Client: My target is GemA, a protein from Alphaproteobacteria. The mostly helical site mixes greasy side chains with many arginines and lysines and a couple of acids. How does a nanobody cover the greasy parts while accommodating all that charge?

The target sequence is: MSQSIKAIHVCRRQVVGLEDEAVWRDFLENVSGSRSVKEMSERQREEVIAELRKRGAKAARPFRKSDKPHVRKVFAIWGDMCREGIPDKANRDGLRAFVARVTRRDDRPDGVGDPEWLDPADARMVTEALKSWRGREMAKRKAG

The starting nanobody is: EVQLVESGGGLVQAGGSLRLSCVASGIDYDLDIMAWYRQPPGNERDWVATIVRSGTIYADSVKGRFTVSRDNAKNTLYLQMNSLEPEDTATYYCWDIVDLIWGQGTLVTVSS

Co-folded model of the target and the binder:
Amino acid sequence: MSQSIKAIHVCRRQVVGLEDEAVWRDFLENVSGSRSVKEMSERQREEVIAELRKRGAKAARPFRKSDKPHVRKVFAIWGDMCREGIPDKANRDGLRAFVARVTRRDDRPDGVGDPEWLDPADARMVTEALKSWRGREMAKRKAG
Amino acid sequence: EVQLVESGGGLVQAGGSLRLSCVASGIDYDLDIMAWYRQPPGNERDWVATIVRSGTIYADSVKGRFTVSRDNAKNTLYLQMNSLEPEDTATYYCWDIVDLIWGQGTLVTVSS
Repeated sequence: MSQSIKAIHVCRRQVVGLEDEAVWRDFLENVSGSRSVKEMSERQREEVIAELRKRGAKAARPFRKSDKPHVRKVFAIWGDMCREGIPDKANRDGLRAFVARVTRRDDRPDGVGDPEWLDPADARMVTEALKSWRGREMAKRKAG
Repeated sequence: EVQLVESGGGLVQAGGSLRLSCVASGIDYDLDIMAWYRQPPGNERDWVATIVRSGTIYADSVKGRFTVSRDNAKNTLYLQMNSLEPEDTATYYCWDIVDLIWGQGTLVTVSS
């Protein structure tokens, strides 16, 4: 994937109001004349990045995903739940607090302090806990 | 409106057994993410076990002696305690990890 394509996706996430795909495509067309980042020239992509920065994007750096599949799964489920409006703190600090609560043991009474430090067994436990939380919310919405 | 009520505590001789219950009311979901804690007299709460859908993890001090089980039809979490020791004397609490709800506790006293 082109570095400029990655940069555009990073910047999109930093700008409020571009989450909806139709709004995003209109933005791309208005700025560059194209609705597809993949079909843009590098000059067009630079124009898109520049406009995203004007609207509040800070840096066009690719976000690094964890190298650990079990950690990536935790973040994926959390991300889905955040998009569904489930956690009050829809950020990494909210996830850290939940991870810590689920992973408390004798030898670590404060739990695991960040999702990146989860081993596979603890990550499975956190994944099950997140799915349970999500299911509780779906049940509440269905009943109401 | 969600409430957790522990019961089944009491006085038991060392080597004996006891089964604690934690009944959840005001819920429309399974008890698939819960914990048991205990508070010995004059001490802080200690972790006993965490139950998730795929299994249960126990504190080293209770492994092989304590077993957690569920009856979802009754909204009840159980703690079966075998081979009890005086060191197991504590008030036992169930805890809802998602909603952050504690029960009021049930006292277990193990006499020597």

Consultant: That balance has to be judged swap by swap. Every structure and binding effect here is a computer prediction, not a measurement. Numbering is sequential along each chain, with no antibody scheme. Each candidate is built on and compared with the incumbent, the best design so far.

Client: How do I33L+A59H+V98W affect the favourability of binding?

Consultant: It is predicted to fall sharply. In the starting nanobody, CDR1's I33 rests on target A129 and S132, CDR2's A59 grazes D106, and CDR3's V98 lies against W133 and R136. The candidate has no reliable bound position. Crowding is plausible, but no single swap can be blamed.

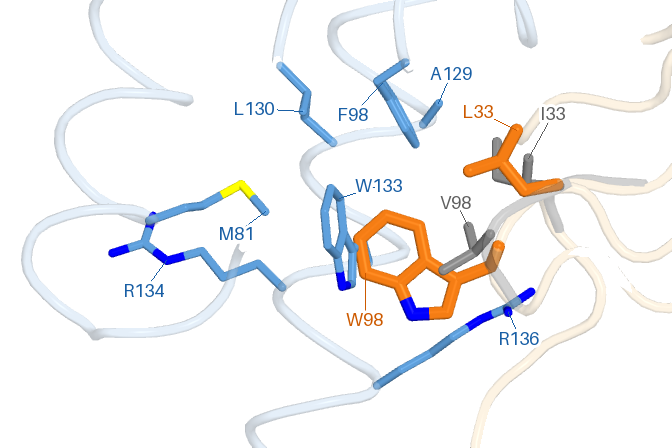
V98W and I33L overlaid on the earlier pose near target A129, W133 and R136, with old side chains gray, new ones orange and target residues blue. Each close-up shows one of several predicted models, with close polar atoms joined by dashes; only those that persist from model to model count as bonds in the text.

Client: Would Y29F+D32M+A59V make a stronger or weaker binder?

Consultant: Much weaker, by prediction. In CDR1, Y29 leans on target R136 and D32 hydrogen-bonds to S132. The swaps strip both of their polar groups and enlarge residue 59, and no convincing complex forms. Lost polar interactions may matter, though the three effects are entangled.

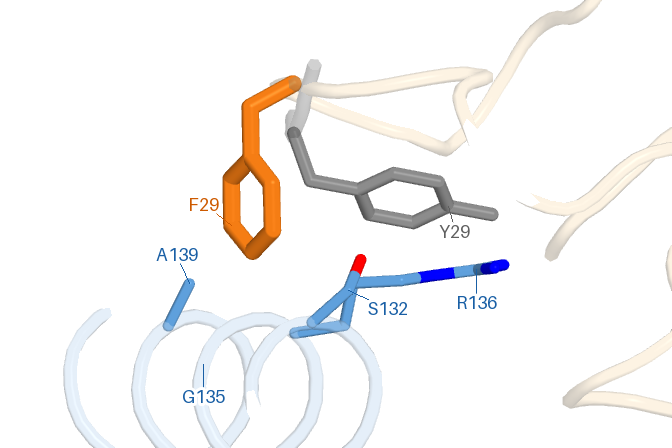
Y29F near target S132, G135, R136 and A139.

Client: Is I33E a gain or a loss?

Consultant: Seemingly a large loss, with no dependable placement in the model. Isoleucine offers target A129 and S132 a nonpolar surface. Glutamate probably puts a charge where it is poorly solvated, and close to the target's own E128.

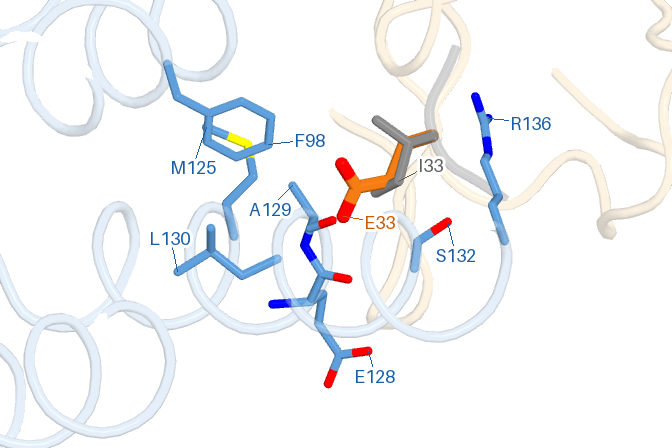
I33E overlaid on the earlier pose near target E128, A129 and S132.

Client: Should I prioritize I97L?

Consultant: Yes, predicted binding rises, and this becomes the incumbent. Either side chain at this CDR3 position nestles against target R101, with a backbone hydrogen bond to it. Elsewhere, binder I57 moves from target M125 to R105, and framework W47 loses D106. The local contacts don't explain the gain.

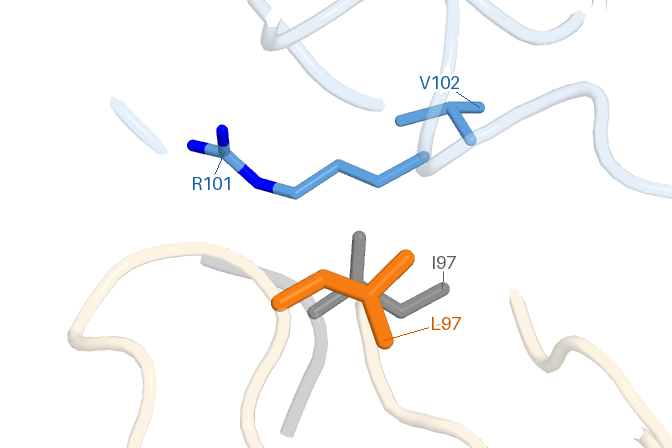
I97L beside target R101 and V102.

Client: What does R53H do to the strength of the complex?

Consultant: It weakens the modelled complex. Old and new CDR2 side chains both just brush target E128, while binder I57 regains M125. Histidine is shorter and mostly neutral, so it may lose a longer-range attraction to that acid.

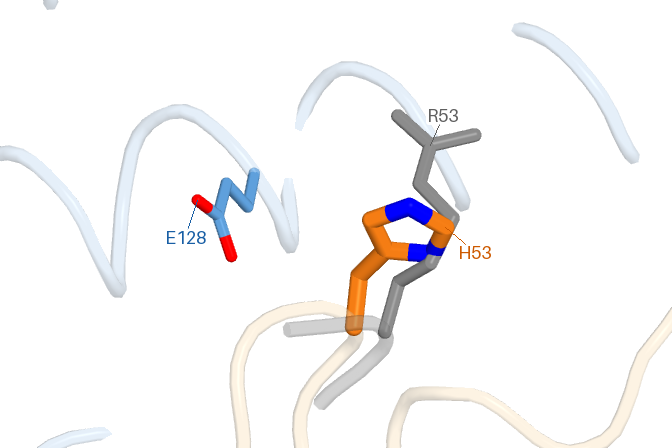
R53H beside target E128.

Client: How does binding respond to I57V+L97V+L100F?

Consultant: The prediction drops steeply, leaving no trustworthy arrangement. In the incumbent, I57 touches target R105, and CDR3's L97 and L100 both lie on R101. Two side chains shrink while another becomes aromatic, and their effects cannot be separated.

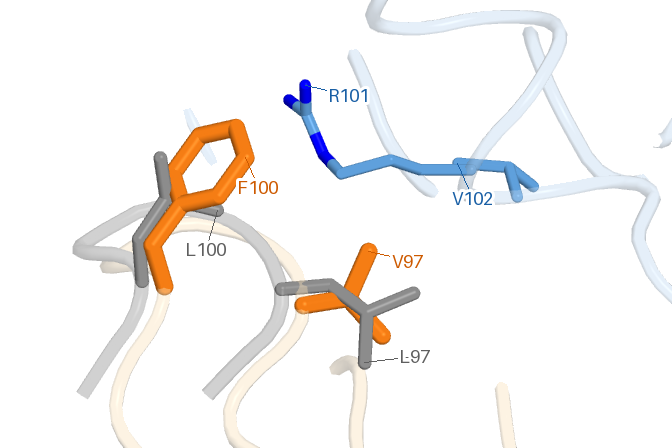
L97V and L100F near target R101 and V102.

Client: Stronger or weaker with D28G?

Consultant: Far weaker in the model, which cannot settle on a complex. D28 in CDR1 only skims target A139 and A143, too little contact to explain that. Glycine might loosen the loop, or the acid may help attract this basic surface.

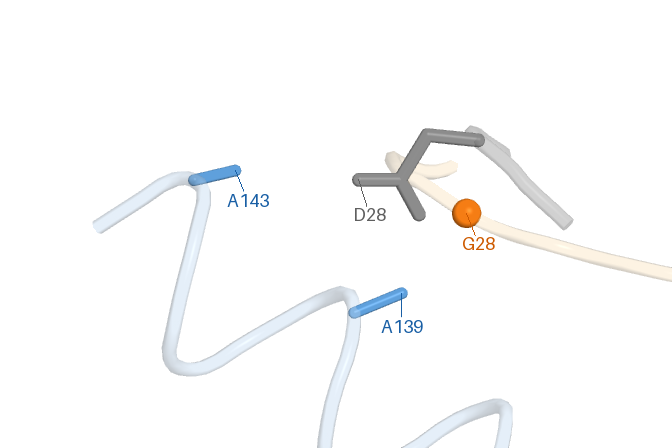
D28G near target A139 and A143.

Client: Do you see L97W as a gain or a loss?

Consultant: A heavy predicted loss, with no credible docking. Leucine sits against target R101 while its backbone hydrogen-bonds there. Tryptophan's large, rigid rings probably cannot fit without disturbing that arrangement.

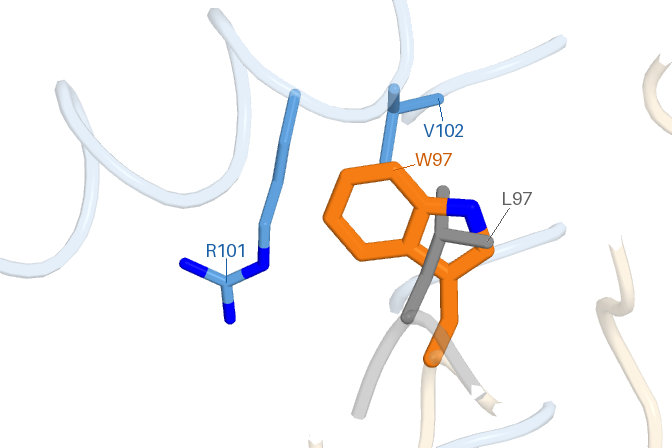
L97W overlaid on the earlier pose near target R101 and V102.

Client: Does D96L deserve priority?

Consultant: No, expected binding falls a long way. D96 in CDR3 forms a salt bridge with target R136. Leucine cannot pair with a charge, and no secure binding mode remains, which suggests the bridge is an anchor.

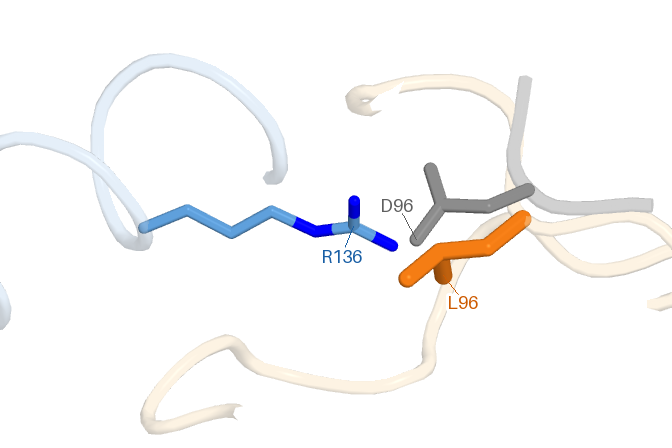
D96L overlaid on the earlier pose beside target R136.

Client: What do Y29E+D96E+L97W do to the complex?

Consultant: They weaken it greatly in the prediction, and its geometry becomes uncertain. The swaps replace the ring resting on target R136, lengthen the acid paired with it, and put tryptophan by R101. L97W is this damaging alone, so little can be learned about the glutamates.

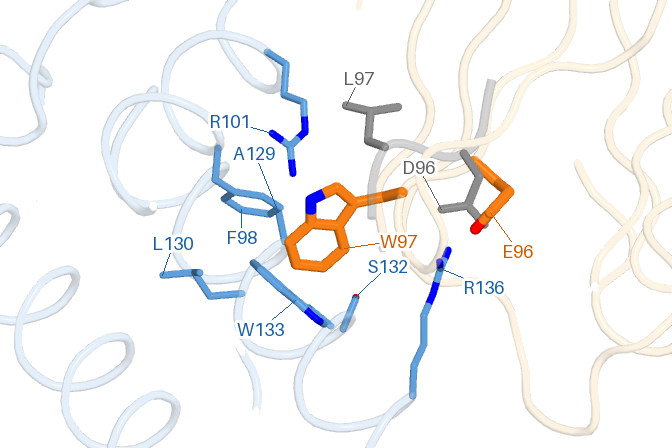
L97W and D96E overlaid on the earlier pose near target R101, W133 and R136.

Client: Does binding become more or less favourable with I33V?

Consultant: More favourable, as computed, so the incumbent now carries I33V+I97L. Binder I33 by now touches target A129, S132 and R136, whereas valine touches only A129. Staying nonpolar with one carbon fewer may let the surfaces seat more comfortably.

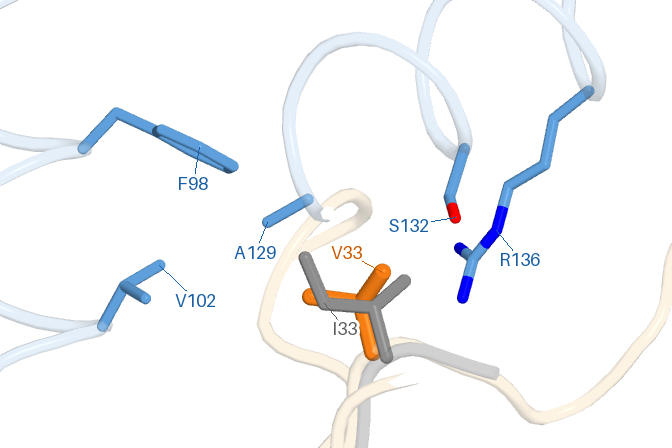
I33V near target A129, S132 and R136.

Client: Would you call G55L stronger or weaker?

Consultant: Stronger, in the model, and it joins the incumbent. Glycine at this CDR2 position has no lasting contact, while leucine reaches target R124, M125 and E128. Binder V52 also gains E128 and A129, and R53 forms a salt bridge with E128, although D32 loses one with R136. Leucine likely covers spare surface on the methionine and the carbon stems of its charged neighbours.

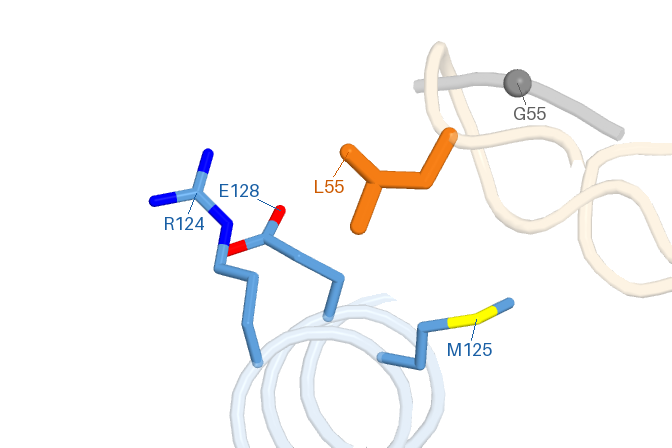
G55L beside target R124, M125 and E128.

Client: And L31Y, gain or loss?

Consultant: A wash, by prediction, so the incumbent stands. Neither side chain at this CDR1 position keeps hold of the target. Binder I57 loses its restored contact with target M125, at no evident cost.

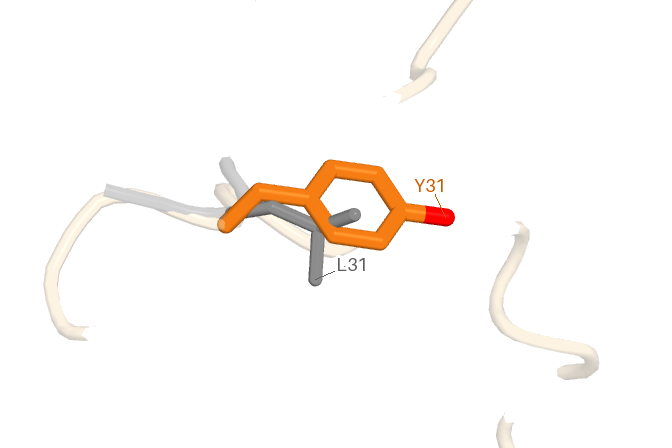
L31Y, with no target residue close enough to be drawn.

Client: Should L97I+V98I+L100E be a priority?

Consultant: Yes, modelled binding rises, and all three enter the incumbent. Binder L97 by now keeps only its backbone bond to target R101, and isoleucine adds packing on R101 and V102. Binder I98 retains valine's contacts with W133 and R136, adding target F98, S132 and a backbone bond to R101. E100 lies on R101 as leucine does, but also forms a salt bridge. Binder R53 gains a hydrogen bond to S132. Fuller packing and charge pairing may both help, but no swap is tested alone.

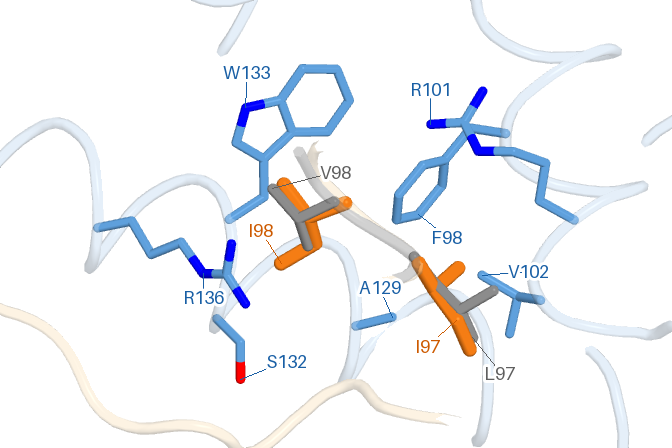
V98I and L97I near target F98, R101, V102, W133 and R136.

Client: What does I97V do to the complex's strength?

Consultant: Nothing notable is predicted, so isoleucine stays. Valine keeps the backbone bond to target R101 and the contacts with R101 and V102, so the extra carbon seems dispensable here.

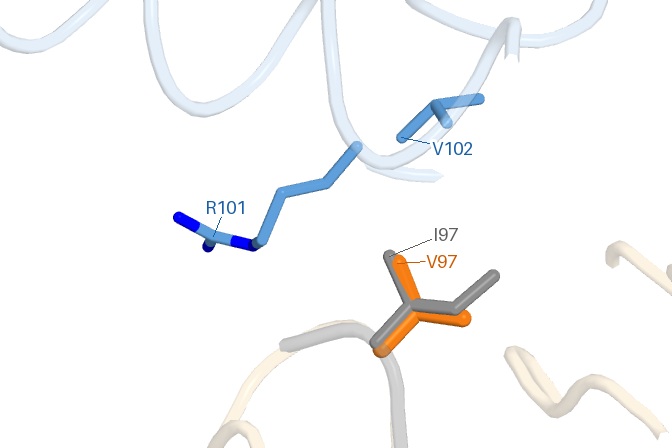
I97V beside target R101 and V102.

Client: How does I98F affect the favourability of binding?

Consultant: It goes down sharply in the prediction. The binder's new phenylalanine still meets target F98, S132, W133 and R136, but the backbone bond to R101 disappears, as does binder R53's bond to S132. The ring probably pushes the loop out of position.

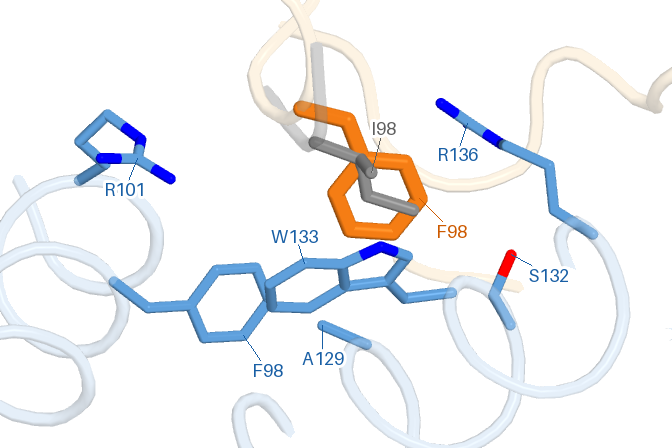
Binder I98F near target F98, R101, S132, W133 and R136.

Client: Which design comes out best overall?

Consultant: The one carrying I33V+G55L+V98I+L100E, with position 97 back at its original isoleucine. It is predicted to bind far better than the start, with a confidently modelled interface.

Its sequence is: EVQLVESGGGLVQAGGSLRLSCVASGIDYDLDVMAWYRQPPGNERDWVATIVRSLTIYADSVKGRFTVSRDNAKNTLYLQMNSLEPEDTATYYCWDIIDEIWGQGTLVTVSS

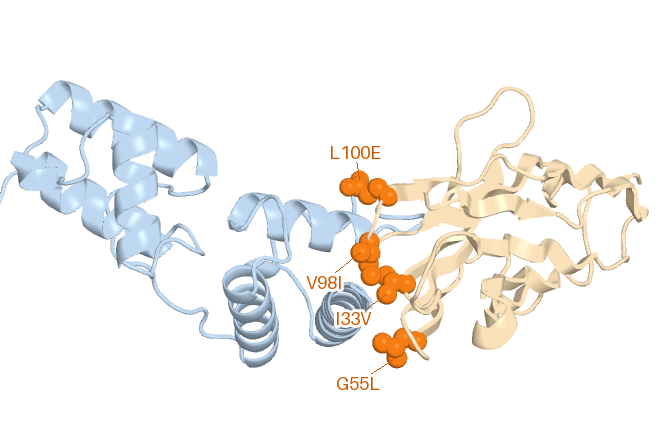
The whole final complex, target pale blue and binder pale orange, with side chains that differ from the start as orange spheres.

Client: So what does this target want from a binder?

Consultant: The predictions favor snug aliphatic packing bordered by complementary charges. In CDR3, that means isoleucine or a similar residue at 97 against target R101 and V102, and isoleucine at 98 against target F98 and W133, both with backbone bonds to R101. Around them, the binder's acids meet arginines: D96 and D99 pair with R136, and E100 with R101. Of those acids, only D96 is probed alone.

In the other loops, they favor a small nonpolar valine at 33 over target A129, leucine at 55 over M125, and arginine at 53 facing E128. Binder D28 is worth keeping despite its slight contact, as are Y29 and D32, on weaker evidence. They argue against aromatic bulk at binder 97 or 98, an acid at 33, glycine at 28, histidine at 53, and trading the charge at 96 for a greasy side chain.